Client: The target is a Cupin 2 conserved barrel domain protein.

Target sequence: MHPGKQAVELCYSLAHAIVPVGETSLVHSLRTSEVYYILSGQAQMHIDDFAEFVVAGDAIYIPPNAKQFITNCGDEPLVFICIVDPAWRQEDETIFPR

Starting antibody Fv: VH: QVQLQESGPGLVKPSETLSLTCTVSGFSDIYSQWHWVRQAPGKGLEWLGVIRSSLSTSYNTPFTSRLTISVDTSKNQFSLKLSSVTAADTAVYYCARSMTGAADHWGQGTLVTVSS VL: EIVLTQSPDFQSVTPKEKVTITCRASQSAVDFLHWYQQKPDQSPKLLIKHATTLESGIPSRFSGSGSGTDFTLTINSLEAEDAATYYCQQSFREILTFGQGTKLEIK

Structure prediction before any mutation:
Amino acid sequence: MHPGKQAVELCYSLAHAIVPVGETSLVHSLRTSEVYYILSGQAQMHIDDFAEFVVAGDAIYIPPNAKQFITNCGDEPLVFICIVDPAWRQEDETIFPR
Amino acid sequence: QVQLQESGPGLVKPSETLSLTCTVSGFSDIYSQWHWVRQAPGKGLEWLGVIRSSLSTSYNTPFTSRLTISVDTSKNQFSLKLSSVTAADTAVYYCARSMTGAADHWGQGTLVTVSS
Amino acid sequence: EIVLTQSPDFQSVTPKEKVTITCRASQSAVDFLHWYQQKPDQSPKLLIKHATTLESGIPSRFSGSGSGTDFTLTINSLEAEDAATYYCQQSFREILTFGQGTKLEIK
Repeated sequence: MHPGKQAVELCYSLAHAIVPVGETSLVHSLRTSEVYYILSGQAQMHIDDFAEFVVAGDAIYIPPNAKQFITNCGDEPLVFICIVDPAWRQEDETIFPR
Repeated sequence: QVQLQESGPGLVKPSETLSLTCTVSGFSDIYSQWHWVRQAPGKGLEWLGVIRSSLSTSYNTPFTSRLTISVDTSKNQFSLKLSSVTAADTAVYYCARSMTGAADHWGQGTLVTVSS
Repeated sequence: EIVLTQSPDFQSVTPKEKVTITCRASQSAVDFLHWYQQKPDQSPKLLIKHATTLESGIPSRFSGSGSGTDFTLTINSLEAEDAATYYCQQSFREILTFGQGTKLEIK
């Protein structure tokens, strides 16, 4: 669900994300807040200097401007939902080299 | 300055429930994970389980049917309950904190003896 | 479950010598491997996190190396206070595991 799909009046955006086995998501930050909700799989979640193991059913809050990435450390695809509030915009994102 | 302190009965009868509390003081990050680890006399360290900031838990395989880890945020405490204990559960029990998968803070440990 | 096997189980050492302790994982732990020191009647103390990162306040004579399945803890110049039991621990998988321990004693 993206800002360009304003047929529903939402203040947030929702995305479905998949990270293949052994892969790591883009290292980035947003000027807005974000929540990951893990649907399936197991991962190492990184938020600035913290790294936590997360499992299906975990909700992970990511504060504004925190550098974030997630690594699939399981044997199956990592599947999660991303909620960004206010709704995601490209100008809010900063991408970092690994 | 996170500090951890285990408390609870030092003696538990066989077949009963071992119940321990870890009191957390000082500042702790919202991403902290809270562990229970035990050490039988003369033996190595055995990880029991964790409760995460999300309140999800993971338990070591032998304990999945007997172990419950819970948190009381109003008292800055997390707890362990181990049901149906036997002499094999006699150990020093530690609580510990991690933020990177490594336990960087430990309680002093409390000996729990399972005996008639 | 990742089984961690330490070597040796026991070593009697002389002060000032270099000591190495190995930890072998049954499957890759990547670099999610940590080292602890435990002295008699004390709680474990974190020495090294993520295979190579020295924990704050730990003497520089301690170092860690390795990744994947083979990891090493090194004490470059042993001090008498380093007599202790050492454990490796992995956090790569959901179920955390410890090695069986390595006891160092002073000759």

Consultant: All structures and binding effects here are computational predictions, not experimental measurements.

Client: Numbering each chain sequentially, with H: and L: for the antibody's heavy and light chains and no prefix for the target, what does H:T100I do?

Consultant: It is expected to hurt badly. The CDR-H3 threonine only grazes D49 and A51, and with isoleucine the antibody cannot be placed reliably. Extra bulk or the missing hydroxyl may be responsible.

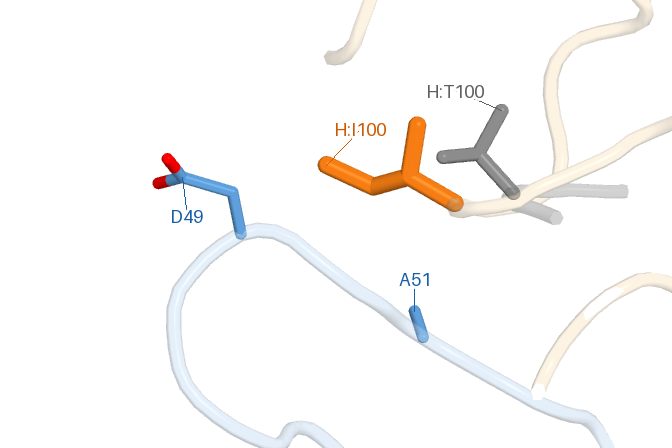
H:T100I near D49 and A51, with the old side chain gray, the new one orange and target residues blue. In every panel, a dashed line is a polar contact in that particular model; the text counts only contacts that most of the models share.

Client: What about its neighbor, H:M99F?

Consultant: This variant is predicted to bind more weakly. Methionine rests against F50 while its backbone hydrogen-bonds to that of A51. Phenylalanine's contacts are uncertain, but a rigid ring may disturb backbone pairing that a flexible chain allows.

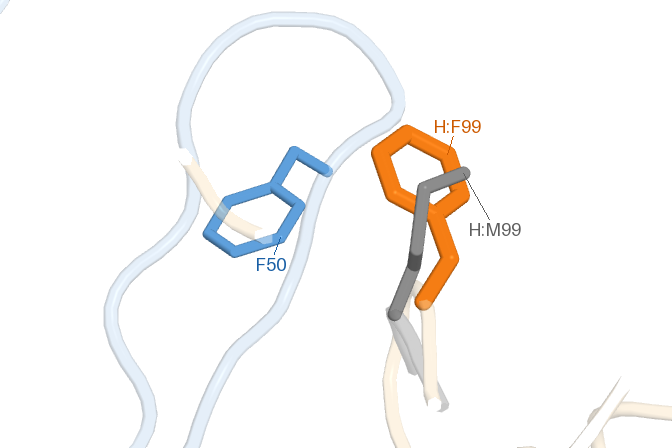
H:M99F beside target F50.

Client: And H:S56Y, in CDR-H2?

Consultant: That is expected to reduce affinity. Serine hydrogen-bonds to D58. The variant has no dependable pose, though tyrosine plausibly holds its hydroxyl too far out to keep that bond.

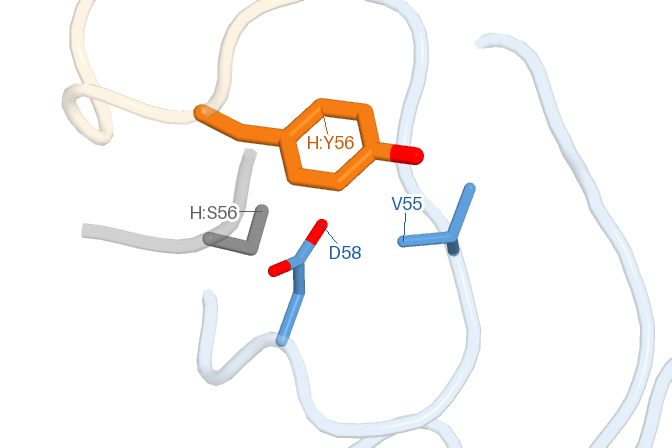
H:S56Y with target V55 and D58.

Client: How does H:Y31F fare?

Consultant: It is predicted to be damaging. This CDR-H1 tyrosine lies against I47 and F50 and hydrogen-bonds to the Y61 backbone. Phenylalanine lacks only the hydroxyl, suggesting that group matters in this template, although the new arrangement is unresolved.

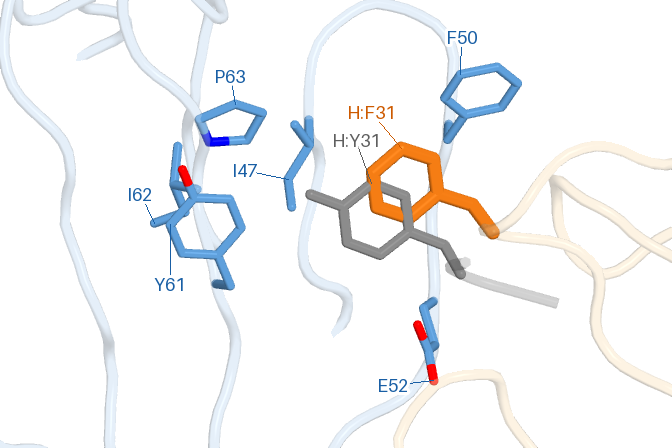
H:Y31F among target residues including I47, F50 and Y61.

Client: On the light chain, what happens with L:E94Y?

Consultant: Much weaker binding is predicted. The CDR-L3 glutamate hydrogen-bonds to Q42 and leans on F53 and V55. No trustworthy complex emerges with tyrosine, whose neutral ring may be a poor substitute for the carboxylate.

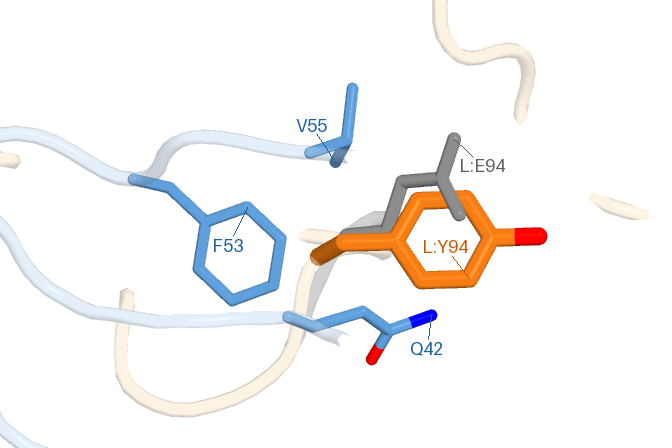
L:E94Y with target Q42, F53 and V55.

Client: And L:E94L?

Consultant: It too is expected to hurt greatly. Leucine could in principle suit F53 and V55, but its side chain cannot hydrogen-bond to Q42. Its placement is unclear, so I can only infer that hydrophobic contact is insufficient.

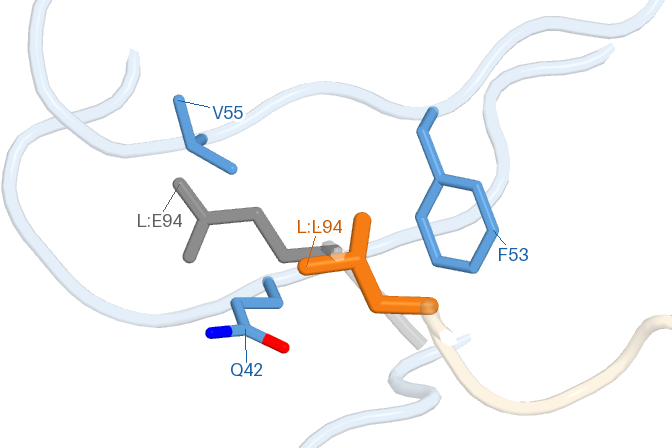
L:E94L with target Q42, F53 and V55.

Client: What about L:E94D?

Consultant: Affinity is expected to fall, though less severely. Aspartate keeps the charge but is one carbon shorter. The pose is again uncertain, but together these substitutions suggest that both charge and reach count.

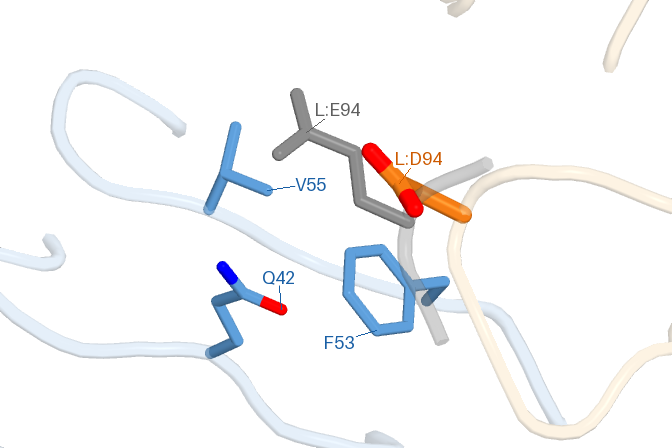
L:E94D with target Q42, F53 and V55.

Client: Back in CDR-H3, what does H:T100L do?

Consultant: It is predicted to be very damaging. Threonine's light touch on D49 and A51 gives way to no clear binding mode. Since isoleucine behaves similarly, the trouble probably lies with larger nonpolar side chains, however they branch.

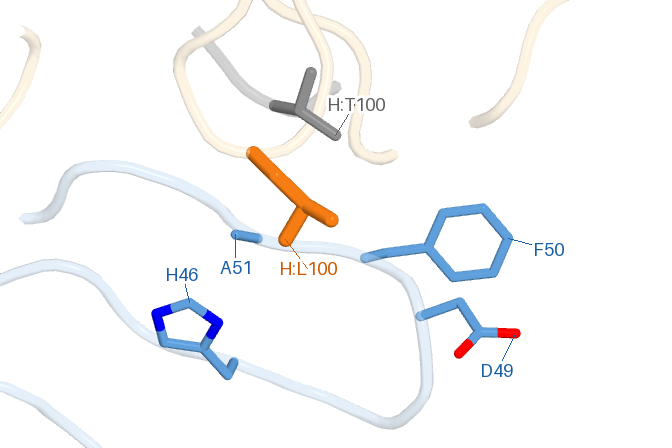
H:T100L with target H46, D49, F50 and A51.

Client: How about H:S54R?

Consultant: This variant is predicted to bind more tightly and becomes the template. The CDR-H2 serine touches and hydrogen-bonds to D58. Arginine forms salt bridges with both E52 and D58 and hydrogen-bonds to the F53 backbone.

Nearby, H:Q33 moves its hydrogen bond from the backbone of F53 to that of A51. H:R52 trades its F53 backbone bond and V55 contact for packing against E52 and F53. A positive charge suits this acidic patch, but the gain could also come from the rearrangement.

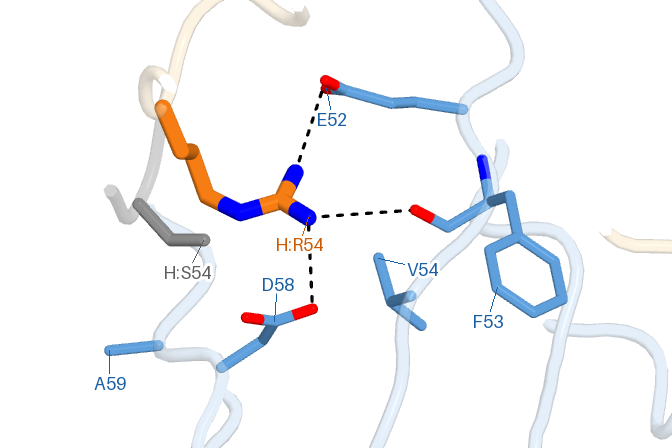
H:S54R with target residues including E52, F53 and D58.

Client: On that template, what does H:S32Y do?

Consultant: It is expected to help, and is carried forward. The CDR-H1 serine has no lasting target contact, and tyrosine only brushes F50 and E52. However, H:Q33 gains a hydrogen bond to E52 and H:T100 settles against F50 and A51, while H:D29 leaves F50 and H:Y31 leaves I47. The benefit may therefore be indirect, through how the loops sit.

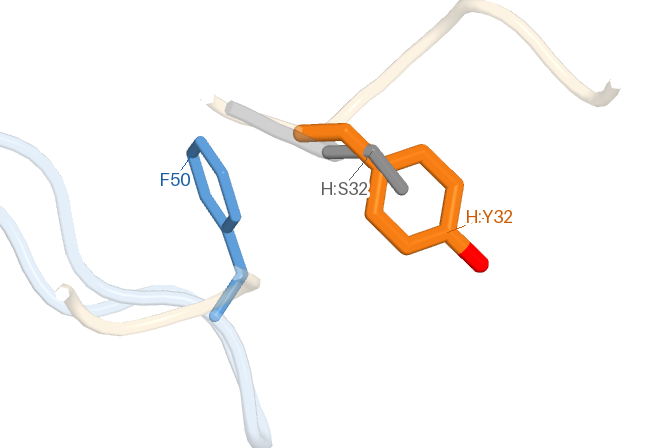
H:S32Y beside target F50.

Client: And L:S91V?

Consultant: A large drop in affinity is expected. This CDR-L3 serine hydrogen-bonds to Q44 through its backbone. Valine has the same backbone atoms, yet yields no reliable pose. Its branched side chain might distort the loop that presents them.

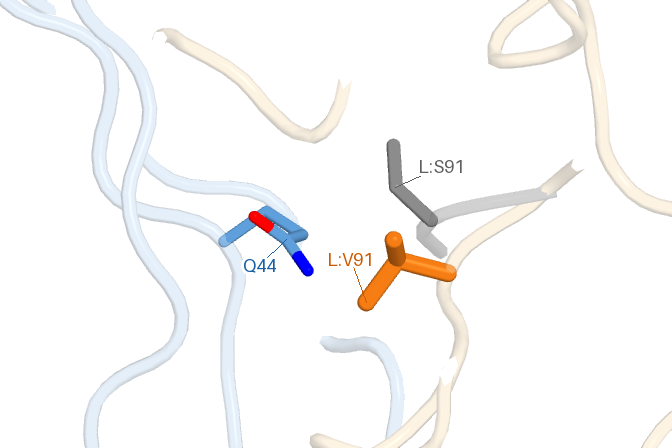
L:S91V laid onto the template's pose, beside target Q44.

Client: What happens with H:R54V?

Consultant: It is predicted to be tolerated, with about the same binding, so the template keeps arginine. Valine only skims E52, D58 and A59, giving up the salt bridges and the F53 backbone bond. Those interactions thus appear dispensable in this template, which cautions against crediting charge for the earlier gain. The contacts do not explain why valine does as well.

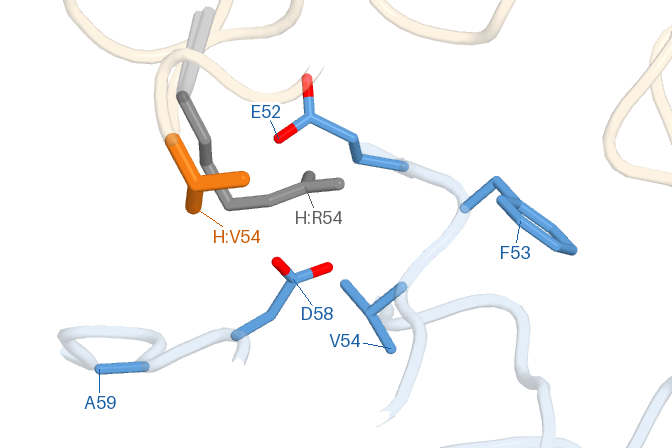
H:R54V with target residues including E52, D58 and A59.

Client: And next door, H:S53V?

Consultant: That mutation is expected to hurt. Serine hydrogen-bonds to E52 through both backbone and side chain, whereas valine makes no persistent contact. H:Q33 also loses its E52 bond, H:R52 its F53 packing and H:R54 its E52 packing. H:D29 and H:Y31 regain their starting contacts, apparently too little to offset the losses around E52.

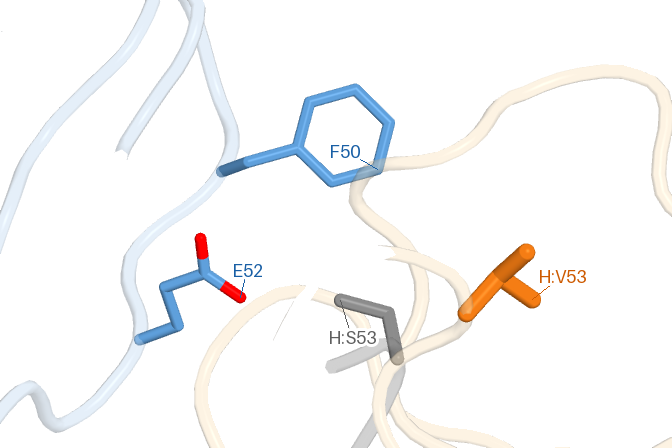
H:S53V with target F50 and E52.

Client: What does L:F92L do?

Consultant: Predicted affinity is essentially unchanged, and phenylalanine stays. Leucine preserves this CDR-L3 position's backbone bond to Q44 and its packing against C73, but loses T71. Elsewhere, H:D29 and H:Y31 recover their starting contacts, while H:Q33 and the H:S53 backbone lose bonds to E52, and H:R52 leaves F53. These shifts may balance out, and the ring seems optional.

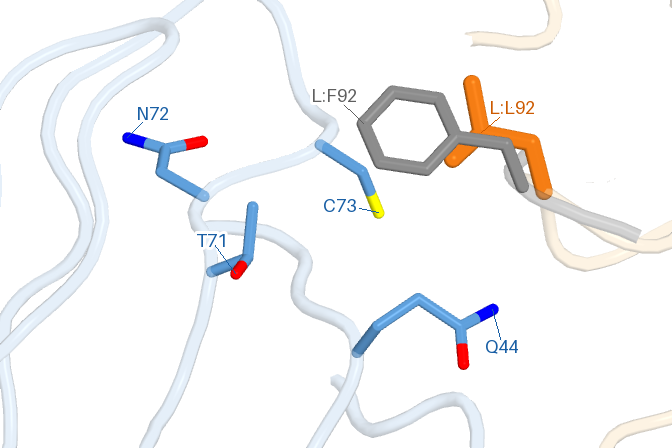
L:F92L with target Q44, T71, N72 and C73.

Client: How does L:V30N fare?

Consultant: It is expected to enhance affinity greatly and joins the template. The CDR-L1 valine has no stable target contact, asparagine just reaches T71, and L:F32 gains packing against A51. A polar residue may suit this loop's shape or exposure better, but such small contact changes do not account for so large an effect.

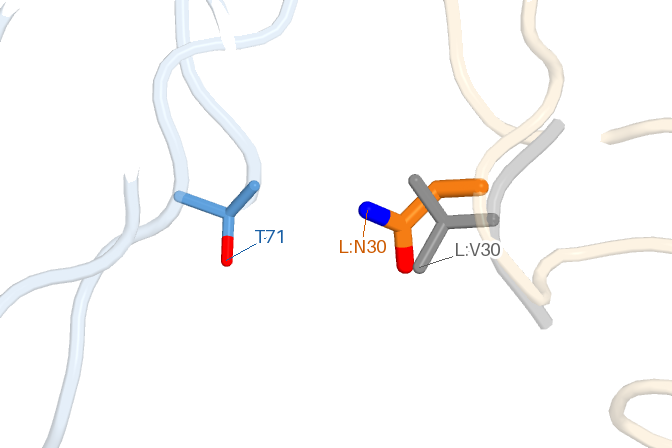
L:V30N beside target T71.

Client: Which design ranks best overall?

Consultant: The one carrying H:S32Y/H:S54R/L:V30N. It is predicted to bind much more tightly than the start, with a confidently modelled interface.

Final sequence: VH: QVQLQESGPGLVKPSETLSLTCTVSGFSDIYYQWHWVRQAPGKGLEWLGVIRSRLSTSYNTPFTSRLTISVDTSKNQFSLKLSSVTAADTAVYYCARSMTGAADHWGQGTLVTVSS VL: EIVLTQSPDFQSVTPKEKVTITCRASQSANDFLHWYQQKPDQSPKLLIKHATTLESGIPSRFSGSGSGTDFTLTINSLEAEDAATYYCQQSFREILTFGQGTKLEIK

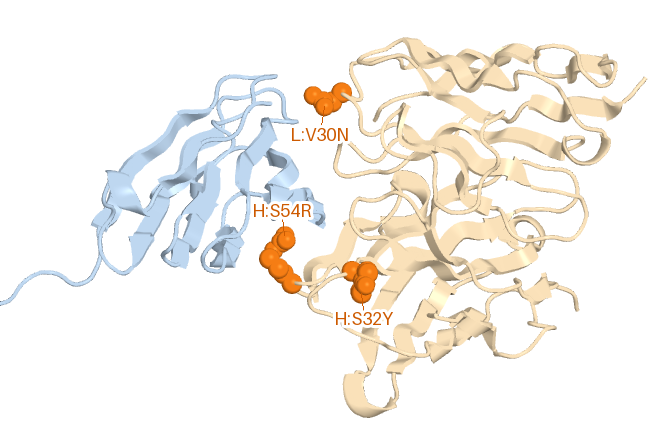
The final complex, with the target pale blue, the antibody pale orange and the side chains of H:S32Y/H:S54R/L:V30N as orange spheres.

Client: So what does this target want from a binder?

Consultant: The predictions favor a heavy chain that grips the strand from F50 to F53. H:M99 pairs with the A51 backbone, and H:T100 lies against F50 and A51. Polar H:Q33 and H:S53 hydrogen-bond to E52, while H:R52 rests along E52 and F53. H:R54 bridges E52 and D58, although valine serves about as well.

On the light chain, aromatic L:F32 covers Q44, H46 and A51, the backbones of L:S91 and L:F92 bond to Q44, and positive L:R93 pairs with D75. Either phenylalanine or leucine suits L:92. Glutamate is preferred at L:94, even though only its F53 packing remains in the final model. Tyrosine at H:32 and asparagine at L:30 are favored despite little direct contact.

The predictions argue against replacing the small hydroxyl residues H:S53, H:S56, H:T100 and L:S91 with bulkier, more hydrophobic ones. They also disfavor phenylalanine at H:99 or H:31, at least in the starting design.